Exploring a minibinder against a bacterial GP-PDE domain protein

Our starting design is an 84-residue minibinder that lays its beta sheet across a helix of the target, a bacterial GP-PDE domain-containing protein.

Target: MPHPFFDLRRPVVIGHRGSAGTQPENTLRSFEAALAQGAQILESDIHVSRDGVPVLLHDPCVDRVTPGRGEVSGLDWSALQKLDAAHRFEAADGTAPLRGRGIRIPSLEEAFEHFPDARFNLEIKCHDEAAIRATLDLVERFERSDRTLLAAGEDGIMKDLRAALARHPATPAMGASRGEIVAAIASALEGGPMPEGVMALQIPPSFADRPLATRELVEHAHANAVEVHVWTVDDLDEIAALLEKGVDGIVTDTPGRMAAWLARDERR

Starting binder: MKRYRYHIFVFLPDGGVLMLVFESELTPDDGDDFLDELLDFIRSYEDDLVGATVYIAYRDIDNPNRFPNKSYRVDEDGELVRLN

The two are predicted to dock like this:
Amino acid sequence: MPHPFFDLRRPVVIGHRGSAGTQPENTLRSFEAALAQGAQILESDIHVSRDGVPVLLHDPCVDRVTPGRGEVSGLDWSALQKLDAAHRFEAADGTAPLRGRGIRIPSLEEAFEHFPDARFNLEIKCHDEAAIRATLDLVERFERSDRTLLAAGEDGIMKDLRAALARHPATPAMGASRGEIVAAIASALEGGPMPEGVMALQIPPSFADRPLATRELVEHAHANAVEVHVWTVDDLDEIAALLEKGVDGIVTDTPGRMAAWLARDERR
Amino acid sequence: MKRYRYHIFVFLPDGGVLMLVFESELTPDDGDDFLDELLDFIRSYEDDLVGATVYIAYRDIDNPNRFPNKSYRVDEDGELVRLN
């Protein structure tokens, strides 16, 4: 029986850091917009504060999106809460209409509280065993294993995550680390098995000018009960080509455009 | 007479990616002999590997239902350091 996380109509619209093309990335506002626009899954990234609070931010440092400076791991949650997470976000006309409006870096706990029914696809970006445990404890406390997918790009983090899960009551869906993705690609080329414990491959369209999200890879993944999600794709013609190859989901900065396009196609 | 076919992905610090195929009778269990052969092969394609991450994946000939993967970082001395 497939994990309940994947019990969705295909193709799956996945909001990259929420609706990052229209809202400040990885904010509650961005997640709200993505859901309203038709995203079925919210994609986000986990770091941990100095005092152990899991927070949603892509970079290890606050500098790119806030007026602050420094690593998330060097700042207490109370300091992170004060930073303007919309500070550098620009609207299509080049203005910054959301600056200074109280838009903050969310904690993972706040996101789970605000969006109790939403599916989250979360990448753990920090190599910290306490952060992994805190994340798993939140998944269990909010009873959301059925609506949560966890992955880590770095193999060391993924190893620790899988070890922690073996001893934790939470049962989220699981993605693939970079090494597991490489093994899956090699397996597809050689007719081998998928890596154990991988439920979804979350891959770019290509590596080094070579197509990666090919029909052959997708068919091999599906033969092994593994979903394929491709990131980050906003161009509708490219989305259409990937879906034609059997790709299950698209991670996009503009989930509203994709969802609207899909709704028009279905009427035909 | 076991001969392994390695799929190699090299992620360079500048964002470049190499995708290579390498055949050898050695496995990671052969220790430094394997690592030296692997590095020599990759160096025929790229001179400066410091800071790169190297992924290999291959079919386990003795257990064909397994497709092991190993990852390494190239340290400041140009040596492979195992990550997983």

Binder positions run up to 84, and every residue mentioned from 155 upward belongs to the target. In the middle of the interface, the binder's F9, F11, Y55 and A57 cover a patch formed by the target's R178, G179, V182, A183, I185 and F207. At the helix's far end, R5, H7, R59 and F67 gather around the target's E190. On the flanks, M19 rests against F207 and R210, N69 touches the helix, and S71 hydrogen-bonds to D155.

All structures here are computer models, and the binding outcomes are predictions drawn from them, with nothing measured. Each design is made from, and compared with, the best so far, which we call the template.

1. Replacing three residues together, H7Y, N65S and N69T, has a strongly unfavorable predicted effect on binding. On the first strand, Y7 keeps histidine's hydrogen bond to E190 but loses contact with A186. S65 in a loop and T69 on the fourth strand make no steady contact, whereas N69 had touched G179 and A183. Hydrogen bonds from Y55 to R178 and from R59 to E190 also disappear. The blame cannot be assigned to any one replacement.

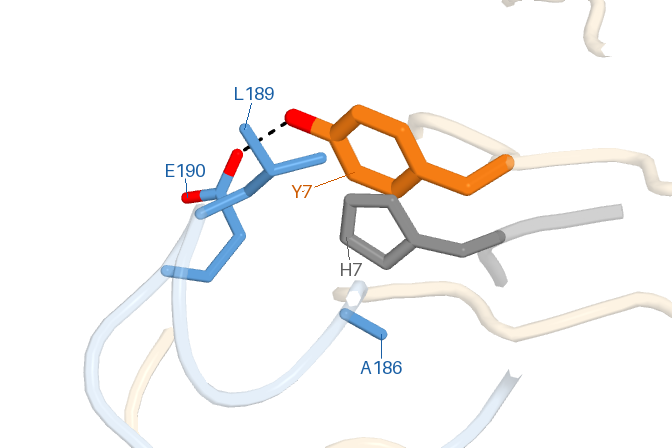
H7Y near the target's A186, L189 and E190, with the old side chain in gray, the new one in orange and target residues in blue. The close-ups each come from a single predicted structure, whose polar contacts are dashed; the discussion ignores those that don't recur across predictions.

2. The design carrying M19H is predicted to outperform the template. Methionine on the second strand lay against F207 and R210. Histidine gives up F207 but adds a hydrogen bond to R210, and nearby V17 now meets A208. A polar ring plausibly suits this partly charged edge. M19H is carried forward.

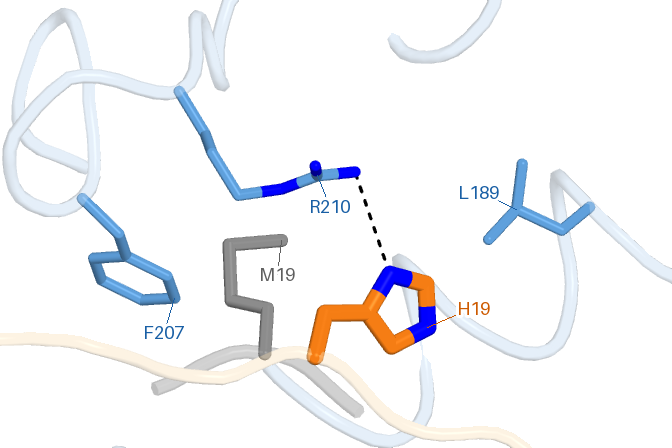
M19H with the target's L189, F207 and R210.

3. As a result of F11W, predicted affinity decreases. Phenylalanine on the first strand sits against R178 and F207, and tryptophan keeps both while reaching V182 too. The contacts don't explain the decline, though the larger ring may fit less comfortably.

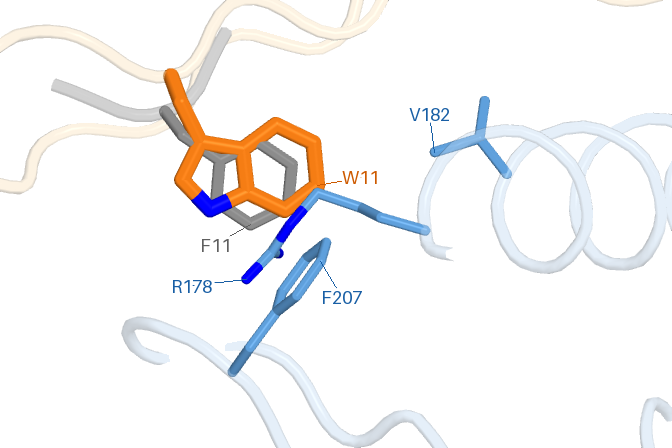
F11W among the target's R178, V182 and F207.

4. Adding I42V should make binding about the same. This position lies in the binder's helix, where neither side chain steadily touches the target, so losing a methyl group seems to matter little. The template keeps isoleucine.

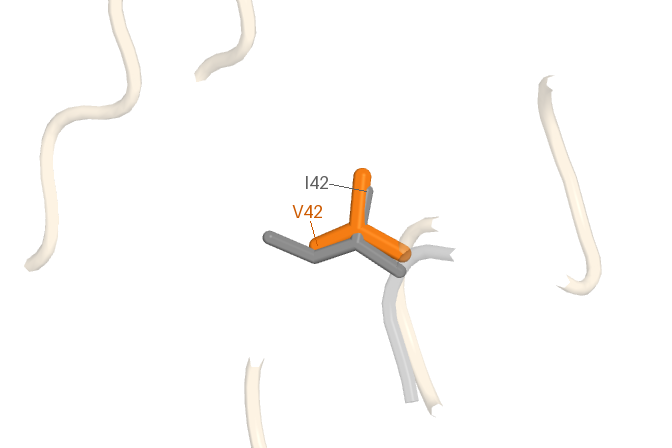
I42V, with no target residue close enough to draw.

5. After G15F, modelled binding is sharply reduced. Glycine on the second strand only grazed A208, and phenylalanine finds no lasting partner. V17 loses A208, and A57 loses V182 and A183, despite some gains by F11 and Y55. Glycine may allow a backbone shape that a bulky residue disturbs.

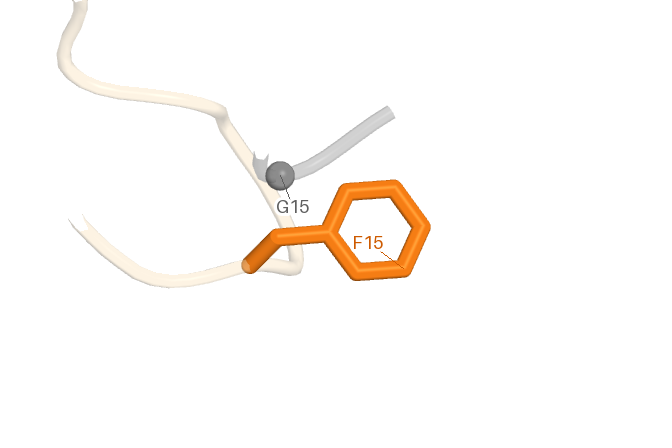
G15F, with no target residue within drawing range.

6. Set against the template, the F9M, A57E and R59A design is predicted to bind far worse. It has no reliable modelled position on the target, so its contacts cannot be read. Previously, F9 covered V182, I185 and F207, A57 sat against V182 and A183, and R59 hydrogen-bonded to the backbone of E190. Putting a charge against nonpolar residues could be costly, but so could either of the other replacements.

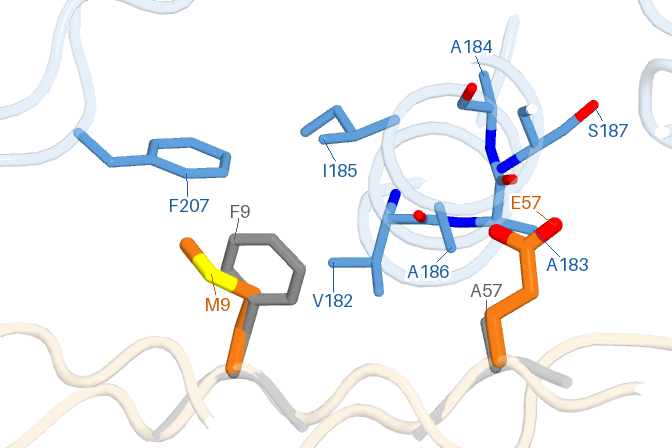
F9M and A57E laid onto the earlier design's pose, beside the target's V182 through S187 and F207.

7. The loop replacement F67L is computed to be unfavorable for binding. Phenylalanine spread across A186, S187, E190, G192 and P193, while leucine holds none of them steadily. Other contacts reshuffle, with H7 losing A186 and A57 losing V182. Leucine is hydrophobic too, but apparently lacks the ring's reach and broad face.

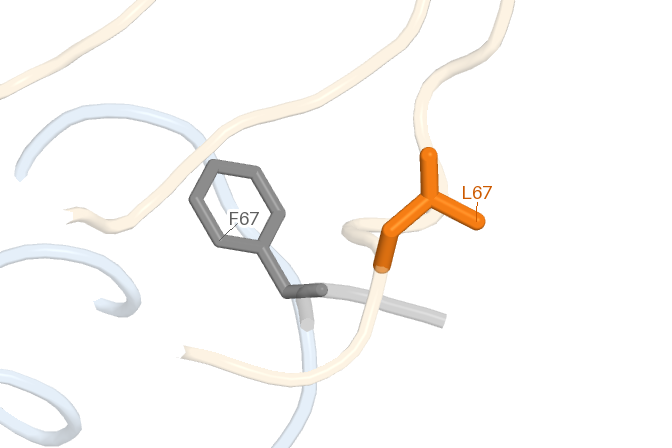
F67L with the old binder laid onto the new pose, and no target residue near enough to draw.

8. With F11Y, the binder is expected to underperform the template. Tyrosine retains R178 but loses F207, and contacts from V17, A57 and N69 also fall away. The extra hydroxyl gains no hydrogen bond to the target. Since tryptophan also falls short, this spot probably prefers a ring with no added bulk or polarity.

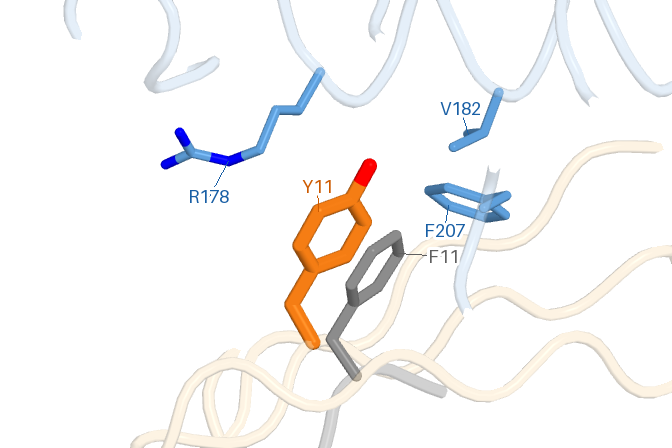
F11Y beside the target's R178, V182 and F207.

9. With N65G, predicted affinity increases. Asparagine only brushed P193, and glycine is similarly faint against G192 and P193. The larger changes are nearby: R66 settles against P193, R59 adds a hydrogen bond to the backbone of G191, and R5 lies against E190, although F67 loses G192. Glycine's flexibility may let the binder's loop fit the target's loop better. N65G joins M19H in the template.

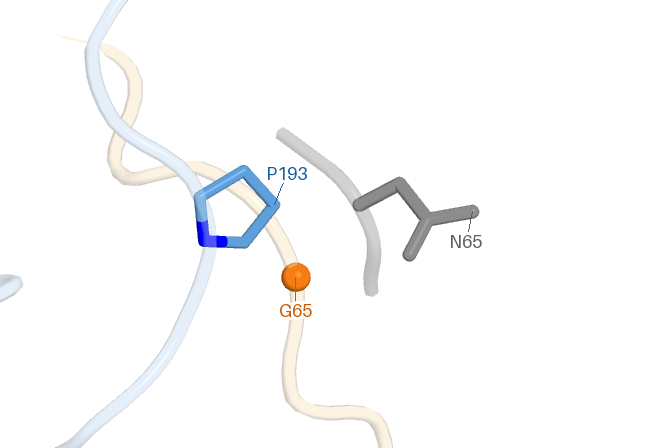
N65G near the target's P193.

10. Adding F9L, R59H and S71A together should make binding much weaker. L9 keeps V182, I185 and F207 but loses R210. H59 touches E190 without arginine's two hydrogen bonds to the target's backbone, and A71 lacks the hydroxyl that bonded to D155. F11 also loses F207. Several parts of the interface thin out at once, so their separate costs are unknown.

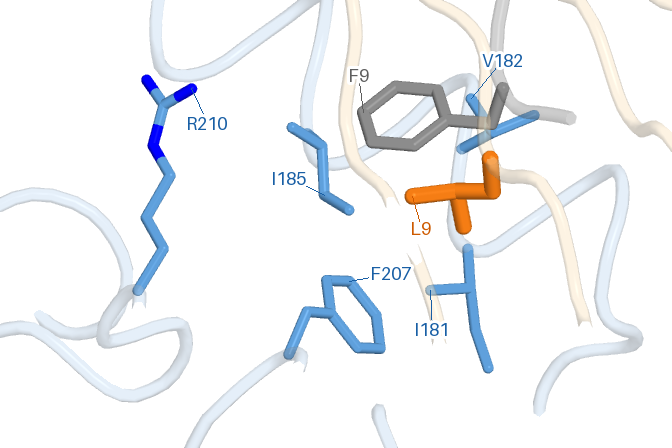
F9L with the target's I181, V182, I185, F207 and R210.

11. Following R5K, modelled binding is essentially unchanged. On the first strand, lysine lies against E190 and forms a salt bridge with it, just as arginine does. Either long, positive side chain seems adequate, and the template keeps arginine.

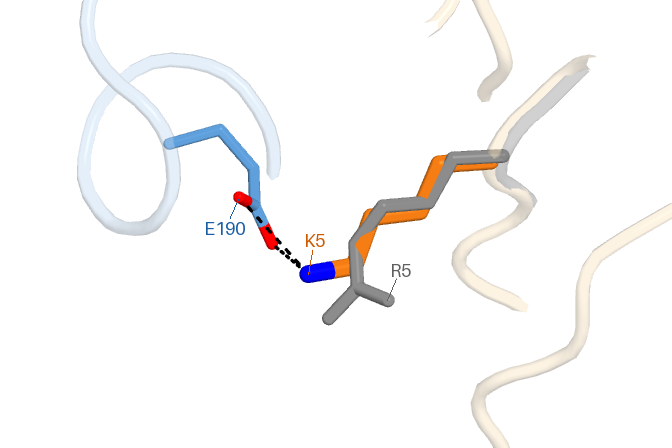
R5K next to the target's E190.

12. The R59E design is judged far worse than the template in predicted binding. Arginine on the third strand donated hydrogen bonds to the backbone of E190 and G191, and with glutamate the model finds no dependable binding arrangement. Glutamate cannot donate those bonds and would bring negative charge near E190. Unlike the earlier combined replacements, this one shows that position 59 matters by itself.

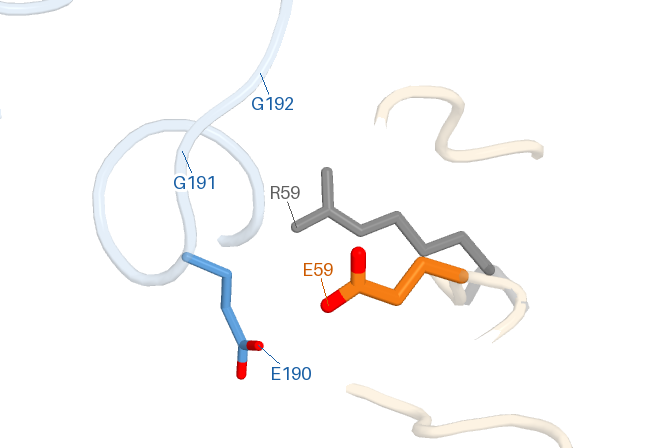
R59E laid onto the earlier design's pose, by the target's E190, G191 and G192.

13. For R5M, the predicted effect on binding is strongly unfavorable. The salt bridge vanishes, methionine scarcely reaches E190, and the binder shifts. New contacts appear, including a backbone hydrogen bond between V17 and A208, but H7, F9 and F11 each lose a partner. Given that lysine is tolerated, positive charge looks like the essential feature.

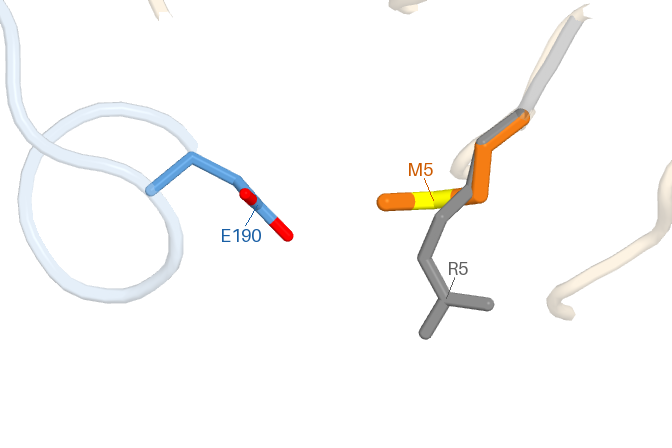
R5M near the target's E190, with the old binder laid onto the new pose.

14. Carrying H19M, which restores the starting residue, the binder is predicted to fall far below the template. Methionine regains F207 and still touches R210, but histidine's side-chain hydrogen bond gives way to one involving backbone. R5, F9 and V17 each lose a packing contact. This agrees with the second design: histidine seems to seat this edge better.

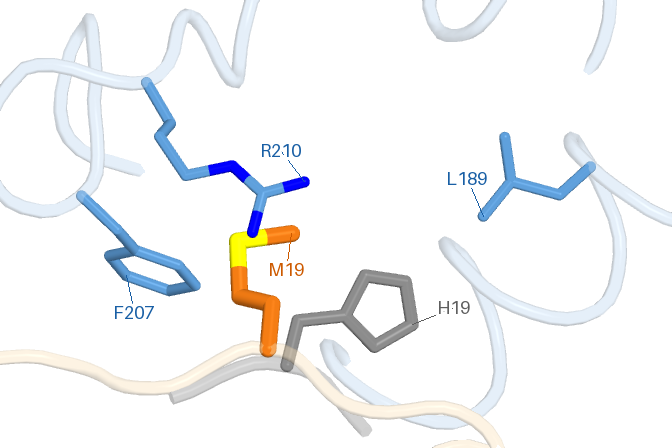
H19M with the target's L189, F207 and R210.

15. As a result of Y55E, predicted affinity drops steeply. Tyrosine on the third strand covered R178, G179 and V182. Glutamate gains a salt bridge to R178, but loses G179 and sits close to the negatively charged D155. Repulsion and the missing ring probably outweigh the new charge pair.

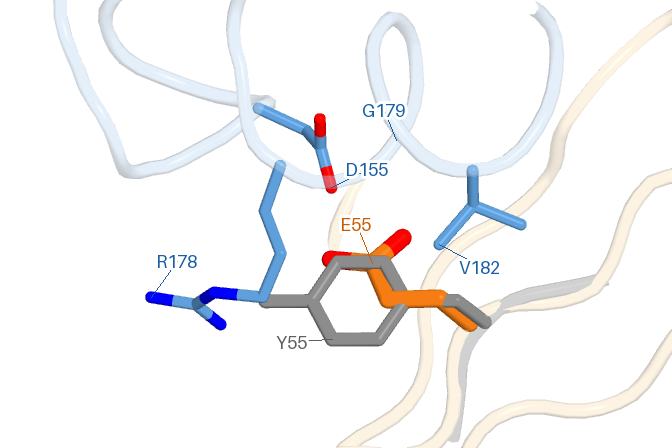
Y55E among the target's D155, R178, G179 and V182.

16. Adding F67L, this time to the template containing G65, should make binding much weaker. Leucine retains A186 and S187 but gives up phenylalanine's contacts with A183 and E190. R59 gains a salt bridge to E190 while losing its bond to G191. In both loop settings, the aromatic ring appears to cover this helix better.

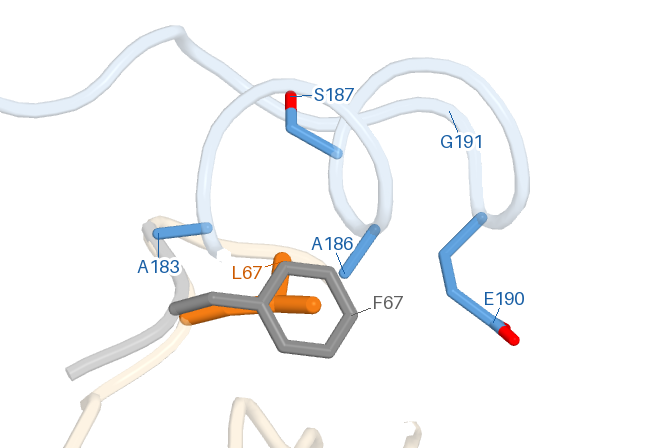
F67L beside the target's A183, A186, S187, E190 and G191.

17. After V17E, N69Y and N84H together, modelled binding is improved. On the second strand, E17 keeps valine's contacts with F207 and A208 and adds a hydrogen bond to the backbone of A208. Y69 extends beyond G179 to D155 and E180, while terminal H84 touches D155 as asparagine did. H19 trades R210 for F207, so its earlier hydrogen bond is evidently dispensable in this setting. Broader coverage and the new bond may both help, but no replacement is tested alone. All three are kept.

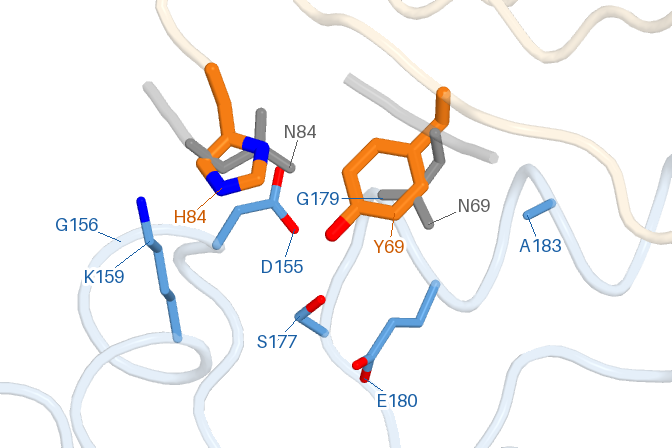
N69Y and N84H near the target's D155, G156, K159, S177, G179, E180 and A183.

This last design is the best overall, combining V17E, M19H, N65G, N69Y and N84H. It is predicted to bind far better than the start, with a confidently modelled interface.

Final binder: MKRYRYHIFVFLPDGGELHLVFESELTPDDGDDFLDELLDFIRSYEDDLVGATVYIAYRDIDNPGRFPYKSYRVDEDGELVRLH

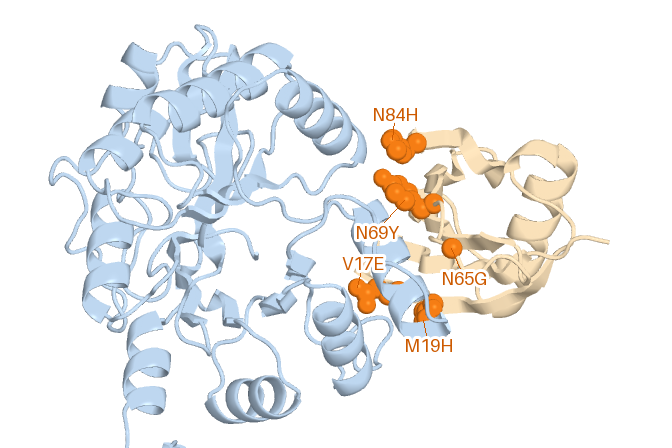
The final complex, with the target in pale blue, the binder in pale orange and side chains that differ from the start as orange spheres.

So what does this target want? Around its E190, the predictions favor a positive side chain at binder position 5, either arginine or lysine, and arginine at 59 to bond with the backbone. H7 adds another hydrogen bond there. Along the helix and F207, they favor aromatic coverage, with phenylalanine at 11 and 67 and tyrosine at 55. F9 and the small A57 complete this core, though, like H7, they are only replaced in combination.

At the edges, the models prefer histidine over methionine at 19 and glycine at 15 and 65, with E17, Y69 and H84 supported as a set. They argue against acidic residues at 55 or 59, a neutral replacement at 5, a larger ring at 11, bulk at 15 and leucine at 67.